# Varying an antibody Fv against ribosomal protein bS6

The binder covered a face of β-sheet, together with a neighbouring helix and loops, on the small ribosomal subunit protein bS6 from Veillonellaceae. This surface has hydrophobic side chains at its centre and charged ones around its rim.

Target sequence: MNKYEVMFIVKVSDEEAIKSAGKLVQDTIVKNGGTVEKVDEWGRRQLAYEVKKQTEGYYFVIDFTMKPENIKELDRVIKIRESIIRHIIVKQDD

Starting Fv: VH: QVQLVQSGAEVKKPGASVKVSCKASGYTLVFEYIHWVRQAPGQGLEWMGYIRLRSGRAKYHQNFKDRVTMTRDTSISTAYMELSRLRSDDTAVYYCARWGIDPKNLEPRFYWGQGTTVTVSS VL: DIVMSQSPSSLSASVGDRVTITCKSSQSIEKYYFLGNYLAWYQQKPGKSPKLLIYWDDDLYSGVPDRFSGSGSGTDFTLTISSLQPEDFATYYCQQQDSQLTFGQGTKLEIK

A model of the two together, with the target as the first chain:
């Protein structure tokens, strides 16, 4: 089990669609044997430049633990979600 | 805008120590690392280790762990690399490099210092 | 330690040529252990600090011309310059970005 942080940007749309994207990421972590430690919503922010034709996005930051071999599946699920326009998964260094 | 400025060139004798500074300026990054990389004359790049600027945690390449110490002073946004028991084959340009994430677009940022020449000679 | 082996060690090419540089790691590289954790490519011109070209094996760093591309996975990685320009004269390094962040030995690219 390693400590990770995922940061991701969701297309600004209705609040249910934003919640659904955040839930998808959390559910995927749990489904793959991880534990969600903290969910921070940074909220709606203007982007420094256009990403996938969006000029703003809704920011999430999730701290979690997971086995390193399962990170590929989390990355894959996030990549195929159309409403998530950018993400990064970072291992916490101890 | 974002700069890494290193301390000046040093001439040392074998057995001495050298401490190189690396001052980071500009905006805040998340997941920020300061890496130290050296390059002997006519040779390739050699990673020595990193320090997390905020936490002060450091990790060293096995080849240097007994001789290198990396520290930082967050009040002046400065990282330090000290190499002890210098040998002539420690003659090199020593670089710091800043790696982190710009939170605005989750964009990786990577910057190099200008390099610090350390010459070890009898 | 992960050993990074680059080939060729040097090459000469003409403006407009397609150039491929390879990098082989002694162990498979995992994408998610550190920020930018697996493979990066750098360009270094004489007397200057290195410049990041490619991170995470195939992502183009901001401001880098799109004639540069990275590919590969596991142990085998390539940097490709699709149409060589005069300013691409340099030495190129790969770097694995796992636990010890080691560099390849470098590939010197000379322009005819």
């Amino acid at each position: 089990m390693n400590k990770y942080e995922v940061m991701f940007i969701v297309k600004v749309s209705d609040e249910e669609a934003i919640k659904s994207a955040g839930k998808l990421v959390q559910d995927t972590i749990v489904k793959n044997g991880g534990t969600v430690e903290k969910v921070d919503e940074w909220g709606r922010r203007q982007l420094a430049y256009e990403v996938k034709k969006q000029t703003e996005g809704y920011y999430f930051v999730i701290d979690f633990t997971m086995k390193p071999e399962n990170i590929k599946e989390l990355d894959r699920v996030i990549k195929i979600r159309e409403s998530i326009i950018r993400h990064i998964i970072v291992k916490q260094d101890d | 805008q974002v700069q890494l400025v290193q301390s000046g060139a040093e001439v040392k004798k074998p057995g001495a120590s050298v401490k190189v500074s690396c001052k980071a300026s500009g905006y805040t990054l998340v997941f920020e690392y300061i890496h130290w990389v050296r390059q002997a004359p006519g040779q390739g790049l050699e990673w020595m280790g990193y320090i997390r600027l905020r936490s002060g945690r450091a990790k060293y390449h096995q080849n240097f762990k007994d001789r290198v110490t990396m520290t930082r002073d967050t009040s002046i946004s400065t990282a330090y690399m000290e190499l002890s028991r210098l040998r002539s084959d420690d003659t090199a340009v020593y670089y710091c490099a800043r790696w982190g994430i710009d939170p605005k677009n989750l964009e990786p940022r990577f910057y190099w210092g200008q390099g610090t020449t350390v010459t070890v000679s009898s | 330690d992960i050993v990074m082996s680059q080939s060729p060690s040097s090459l000469s090419a003409s403006v407009g040529d397609r150039v491929t540089i390879t990098c082989k790691s002694s162990q498979s590289i995992e994408k998610y252990y550190f920020l930018g954790n697996y493979l990066a490519w750098y360009q270094q011109k004489p007397g200057k600090s290195p410049k990041l070209l490619i991170y995470w094996d195939d992502d183009l760093y901001s401001g880098v011309p799109d004639r540069f591309s990275g590919s590969g996975s596991g142990t085998d990685f390539t940097l490709t310059i699709s149409s060589l320009q005069p300013e691409d004269f340099a030495t190129y390094y790969c770097q694995q970005q796992d636990s010890q962040l080691t560099f390849g030995q470098g590939t010197k690219l000379e322009i005819k």

All structures and outcomes here were computed, and none came from a binding experiment. Numbering is sequential along each chain. Binder residues are marked VH or VL, and unmarked residues belong to the target. Each variant was compared with the parent sequence, meaning the best design up to that point.

## VH lysine 104 to glutamine; VL leucine 101 to valine

VH Lys104 lay against Ala48, and its backbone hydrogen-bonded to Tyr59. VL Leu101 had no lasting contact. The replacements were predicted to be harmless but brought no gain, and were not kept. VH Gln104 still touched Ala48 but lost the Tyr59 bond, a loss perhaps offset by a new salt bridge from VH Arg57 to Asp93.

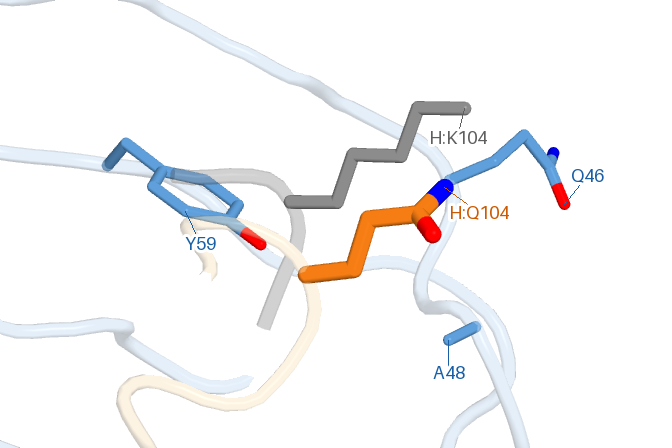
VH lysine 104 (gray) to glutamine (orange), with target Gln46, Ala48 and Tyr59 (blue). The close-ups each come from a single predicted structure, whose polar contacts are dashed; the text goes by what most predictions agree on, which may be fewer bonds.

## VH phenylalanine 31 to threonine, asparagine 105 to lysine, glutamate 107 to isoleucine; VL tyrosine 32 to arginine

VH Phe31 covered Glu5, Met7 and Val90, VH Asn105 and VH Glu107 hydrogen-bonded to the Tyr49 loop, and VL Tyr32 met the helix at Asp75. This variant was predicted to weaken binding. It could not be placed reliably on the target, so no single cause emerged.

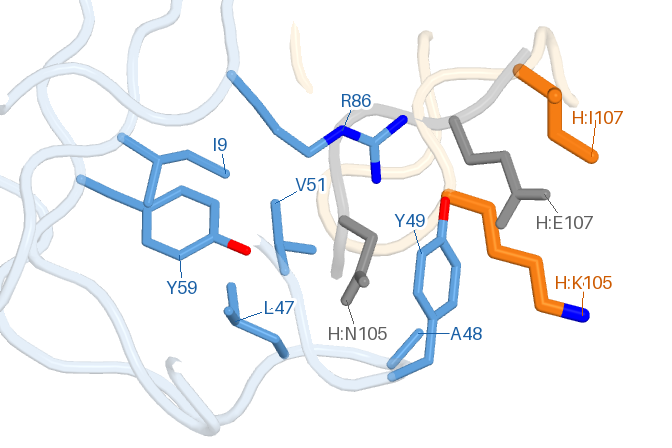
VH asparagine 105 to lysine and glutamate 107 to isoleucine, near Tyr49 and Arg86.

## VH asparagine 105 to methionine; VL phenylalanine 34 to histidine

VH Asn105 hydrogen-bonded to the backbone of Ala48 and Tyr49, while VL Phe34 grazed Lys91. By the model, the variant was less likely to bind. Its position was too uncertain for contacts to explain why.

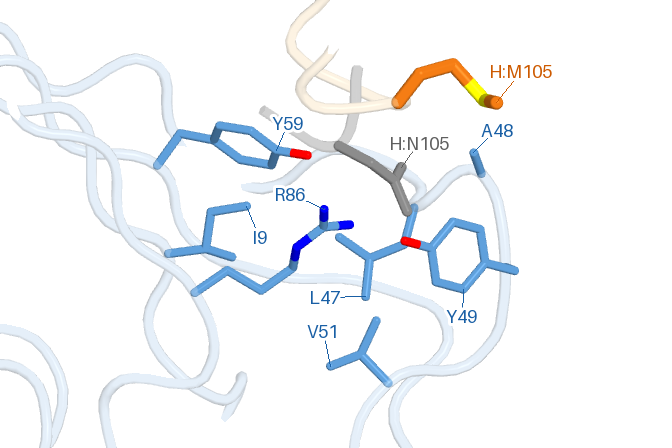
VH asparagine 105 to methionine, beside Ala48 and Tyr49.

## VH phenylalanine 31 to glycine, proline 103 to tyrosine, lysine 104 to leucine; VL phenylalanine 34 to tyrosine

The old residues touched the Met7 patch, Trp42, Ala48 and, faintly, Lys91, respectively. Predicted binding hardly changed, and the parent sequence stayed. VH Gly31 gave up its packing and VH Leu104 made only glancing contact, but VH Tyr103 retained Trp42 and VL Tyr34 settled against Lys91. Gains and losses may have cancelled.

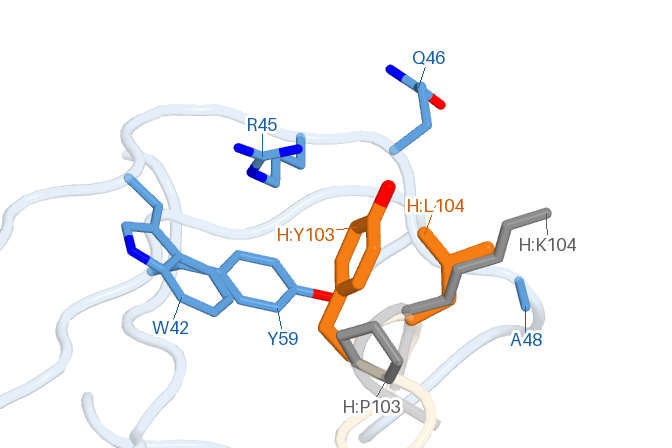
VH proline 103 to tyrosine and lysine 104 to leucine, near Trp42 and Tyr59.

## VL tyrosine 33 to glutamine, phenylalanine 34 to serine, leucine 35 to phenylalanine, glycine 36 to asparagine

In this stretch of CDR-L1, VL Tyr33 rested on Pro68, the next two residues brushed Lys91 and Val90, and VL Gly36 had no stable partner. The set was predicted to strengthen binding and became the parent sequence.

VL Gln33 now reached Asp75, Lys79 and His87, VL Phe35 covered Ile88 and Val90, and VL Asn36 hydrogen-bonded to the Lys91 backbone. VL Ser34 made little contact. Both VL Gln33 and VL Phe35 formed main-chain hydrogen bonds with Ile89, suggesting that the loop gained by pairing with the target strand, much as strands pair in a sheet.

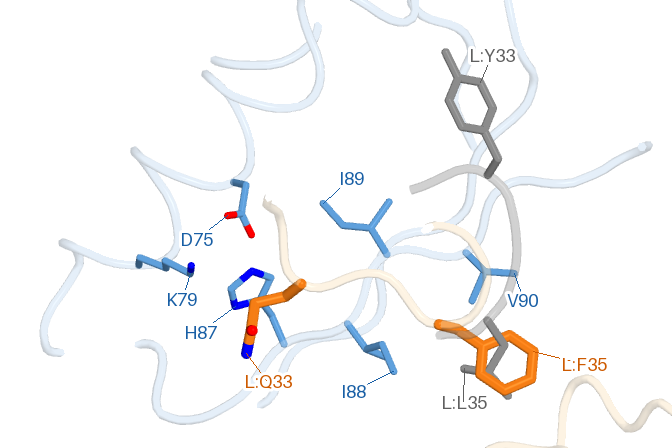
VL tyrosine 33 to glutamine and leucine 35 to phenylalanine, near His87 and Ile89, with the old binder overlaid on the new pose.

## VH lysine 104 to glutamine; VL glutamate 30 to lysine

VH Lys104 contacted Ala48 and Tyr59, and VL Glu30 just reached Lys72. The pair was predicted to destabilize the complex greatly, and no dependable arrangement was found. Because the VH replacement had been tolerated earlier, repulsion between VL Lys30 and Lys72 was a plausible cause.

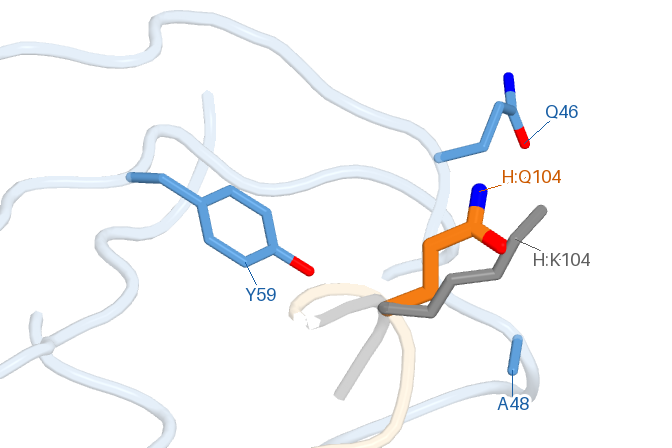
VH lysine 104 to glutamine, beside Ala48 and Tyr59.

## VH isoleucine 101 to leucine; VL tyrosine 32 to asparagine

VH Ile101 sat on Ile88, and VL Tyr32 on Ile71, Asp75 and Ile89. These replacements were predicted to be very harmful. Either could have disturbed hydrophobic packing, but the modelled complex was too uncertain to tell.

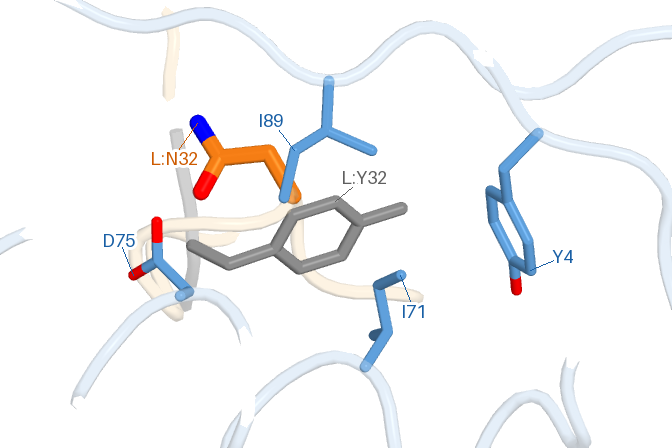
VL tyrosine 32 to asparagine, overlaid on the earlier pose near Ile71 and Asp75.

## VL tyrosine 32 to proline, serine 99 to aspartate

VL Tyr32 leaned on the helix, whereas VL Ser99 had no regular contact. The variant was predicted to weaken binding. Neither new residue engaged the target, and VL Gln33 lost its Asp75 bond and its packing against Lys79 and His87. Proline, which constrains the backbone, may have pulled its neighbour out of place.

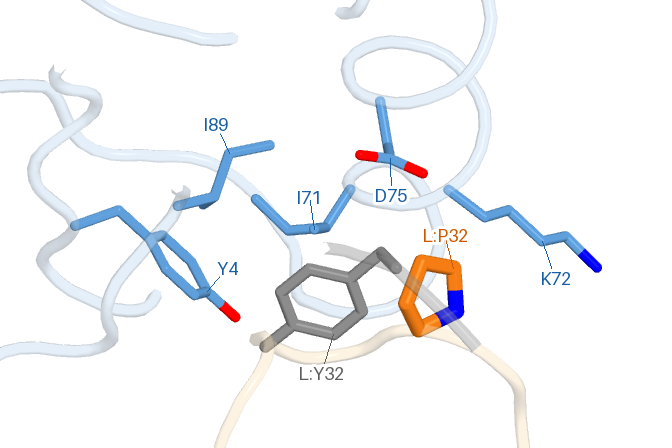
VL tyrosine 32 to proline, near Ile71, Lys72 and Asp75.

## VH tyrosine 50 to alanine; VL phenylalanine 35 to valine

VH Tyr50 had no persistent contact in this parent sequence, while VL Phe35 lay along Ile88 to Val90. The predicted effect was neutral, and neither replacement was kept. VL Val35 only skimmed the strand, but new salt bridges from VH Arg52 and VH Arg54 to Glu5 may have compensated.

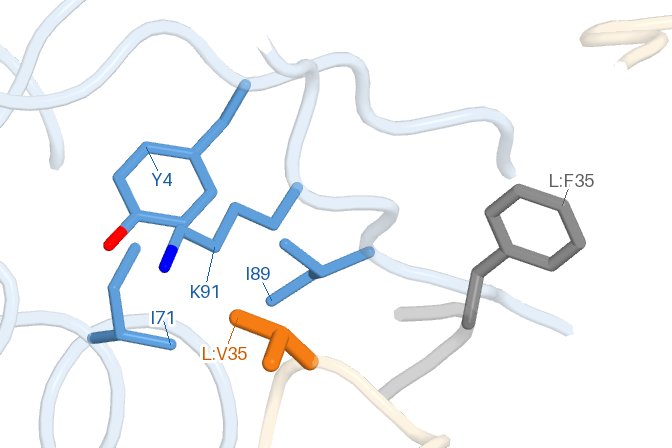
VL phenylalanine 35 to valine, near Ile89 and Lys91, with the old binder overlaid on the new pose.

## VH asparagine 105 to phenylalanine, proline 108 to methionine

VH Asn105 held Ala48, Tyr49 and Arg86, and VH Pro108 touched Ile88. By the model, binding was about as likely as before, so the parent sequence stood. The binder shifted: VH Phe105 met Ala48 and bonded to Tyr49 through its backbone, while VH Met108 lost contact. Fresh packing by CDR-H1 possibly made up the difference.

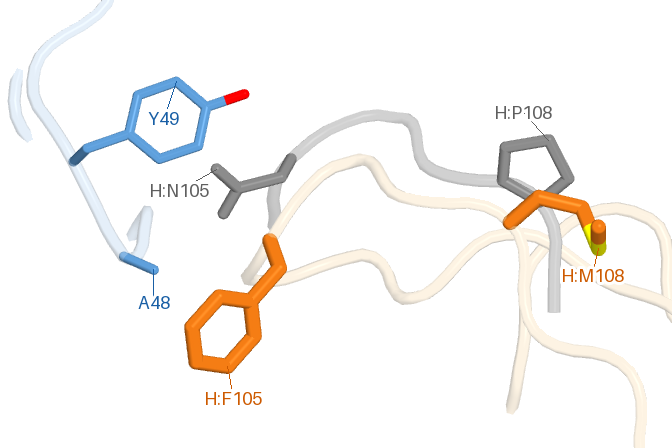
VH asparagine 105 to phenylalanine and proline 108 to methionine, with Ala48 and Tyr49, and the old binder overlaid on the new pose.

## VH isoleucine 101 to leucine, lysine 104 to leucine, leucine 106 to tyrosine; VL glutamine 33 to arginine

VH Ile101 touched Ile88, VH Lys104 touched Ala48, VH Leu106 nestled around Met7 and Ile9, and VL Gln33 spanned helix and strand. The combination was predicted to weaken binding severely and gave no trustworthy structure. Tyrosine may have been too bulky for the leucine's site, though the other replacements could also have been responsible.

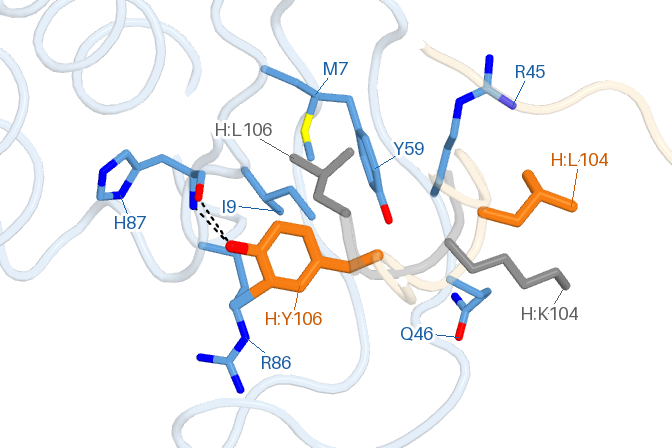
VH leucine 106 to tyrosine and lysine 104 to leucine, near Met7, Ile9 and Tyr59.

## VH phenylalanine 31 to tyrosine; VL serine 34 to alanine

VH Phe31 covered Glu5, Met7 and Val90, and VL Ser34 grazed Ile88 and Ile89. The pair was predicted to be merely harmless and was not adopted. VH Tyr31 added a hydrogen bond to Glu5 and VL Ala34 a main-chain bond to Lys91, perhaps balanced by VL Gln33 losing its Asp75 bond and His87 packing.

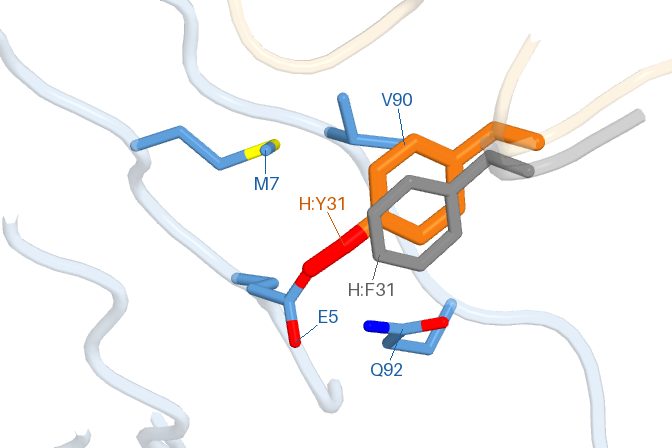
VH phenylalanine 31 to tyrosine, beside Glu5, Met7 and Val90.

## VH phenylalanine 31 to tyrosine; VL tyrosine 32 to isoleucine

VH Phe31 occupied the same patch, and VL Tyr32 contacted Ile71, Asp75 and Ile89. This variant was predicted to stabilize the complex greatly and became the parent sequence.

VH Tyr31 kept the ring's packing and hydrogen-bonded to both Glu5 and Gln92. VL Ile32 lay against Lys72 and Asp75, while VL Lys31 and VL Gln33 gained bonds to Lys79 and His87, respectively. Since the previous variant also carried VH Tyr31, the gain probably involved isoleucine reseating CDR-L1, alone or in concert with the tyrosine.

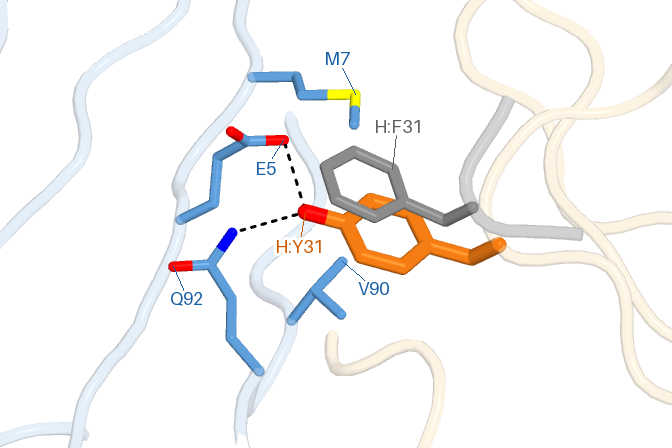
VH phenylalanine 31 to tyrosine, beside Glu5, Met7 and Gln92.

## VH isoleucine 101 to valine; VL glutamine 33 to isoleucine

VH Ile101 touched Met7 and Ile88, and VL Gln33 hydrogen-bonded to Asp75, His87 and Ile89. The replacements were predicted to be harmful. VH Val101 reached only Ile88, and VL Ile33 simply rested on Asp75. Both lost packing and lost hydrogen bonds may have contributed.

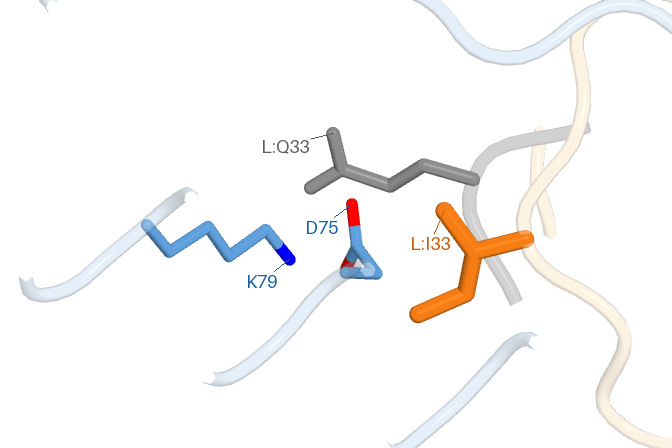
VL glutamine 33 to isoleucine, near Asp75 and Lys79, with the old binder overlaid on the new pose.

## VH tyrosine 50 to lysine; VL glutamine 33 to alanine

VH Tyr50 lacked a firm partner, whereas VL Gln33 linked helix and strand. By the model, this variant was far less likely to bind. VH Lys50 formed a salt bridge with Asp93, but VL Ala33 scarcely reached Ile89. The new charge pair apparently could not replace the glutamine's network.

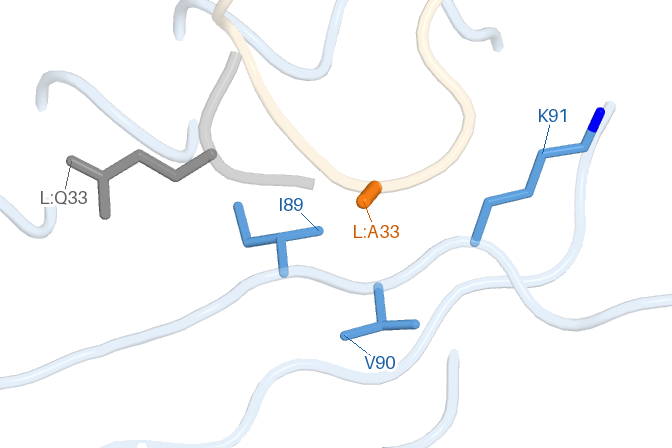
VL glutamine 33 to alanine, near Ile89 and Val90, with the old binder overlaid on the new pose.

## VH tyrosine 31 to arginine, isoleucine 101 to proline

VH Tyr31 engaged Glu5, Met7, Val90 and Gln92, and VH Ile101 bridged Met7 and Ile88. The pair was predicted to destabilize the complex sharply. VH Arg31 made a salt bridge with Glu5 and VH Pro101 retained Ile88, but both left Met7. Uncovering this hydrophobic patch was a likely cost, and proline may also have distorted CDR-H3.

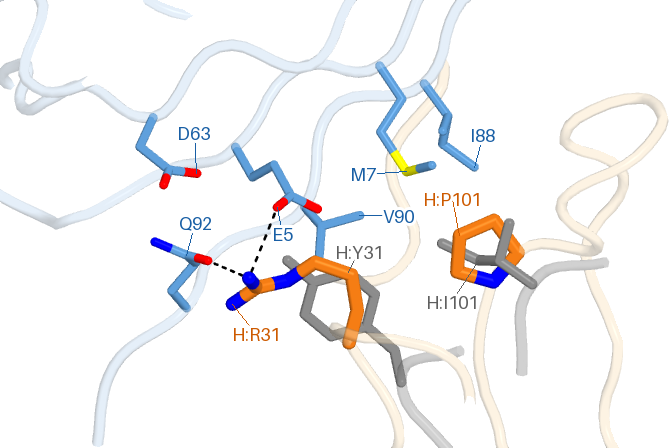
VH tyrosine 31 to arginine and isoleucine 101 to proline, near Glu5, Met7 and Ile88.

## VH valine 30 to isoleucine, glycine 100 to alanine

VH Val30 only brushed Met7, and VH Gly100 had no consistent contact. The replacements were predicted to be helpful and were kept. The longer VH Ile30 packed against Met7, a plausible source of the gain. VH Ala100 stayed off the target but may have stiffened its loop.

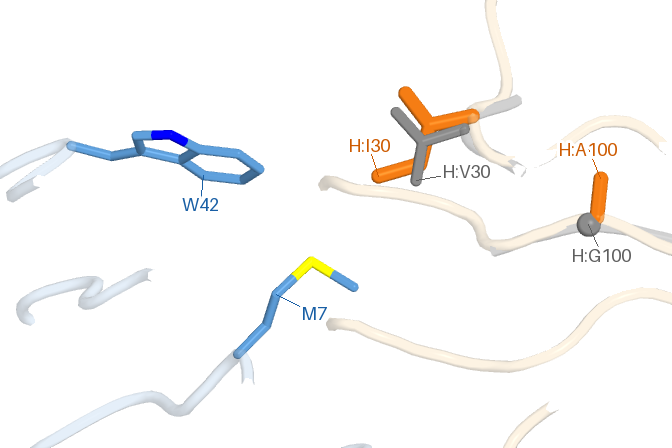
VH valine 30 to isoleucine and glycine 100 to alanine, with Met7 and Trp42.

## The resulting design and what the target favored

That last variant was the best overall, with a confidently modelled interface and far better predicted binding than the start. It carried Ile30, Tyr31 and Ala100 in VH, and Ile32, Gln33, Ser34, Phe35 and Asn36 in VL.

Final Fv: VH: QVQLVQSGAEVKKPGASVKVSCKASGYTLIYEYIHWVRQAPGQGLEWMGYIRLRSGRAKYHQNFKDRVTMTRDTSISTAYMELSRLRSDDTAVYYCARWAIDPKNLEPRFYWGQGTTVTVSS VL: DIVMSQSPSSLSASVGDRVTITCKSSQSIEKIQSFNNYLAWYQQKPGKSPKLLIYWDDDLYSGVPDRFSGSGSGTDFTLTISSLQPEDFATYYCQQQDSQLTFGQGTKLEIK

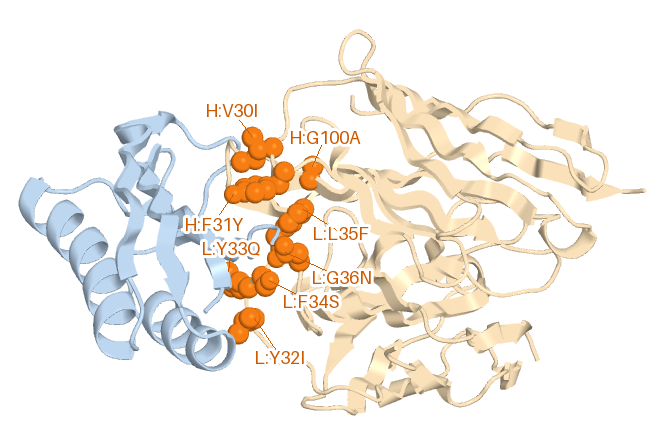
The final complex, with the target pale blue, the binder pale orange and side chains that differ from the start as orange spheres.

Replacements were always made in groups, so the preference at each position is an inference. The predictions favored hydrophobic cover over Met7, Ile9, Ile88 and Val90, supplied by aliphatic residues at VH 30, 101 and 106 and a tyrosine at VH 31 that also bonded to the polar rim. In CDR-L1 they favored isoleucine at VL 32 against the helix, glutamine at VL 33 bonding to His87, and main-chain pairing with Ile89.

VH 103, VH 104 and VL 35 tolerated some change, and VH 105 gave mixed results. The predictions argued against replacing VL Gln33, putting proline or a strongly polar residue at VL 32, placing a positive charge near Lys72, or trading packing on Met7 for a salt bridge at the rim.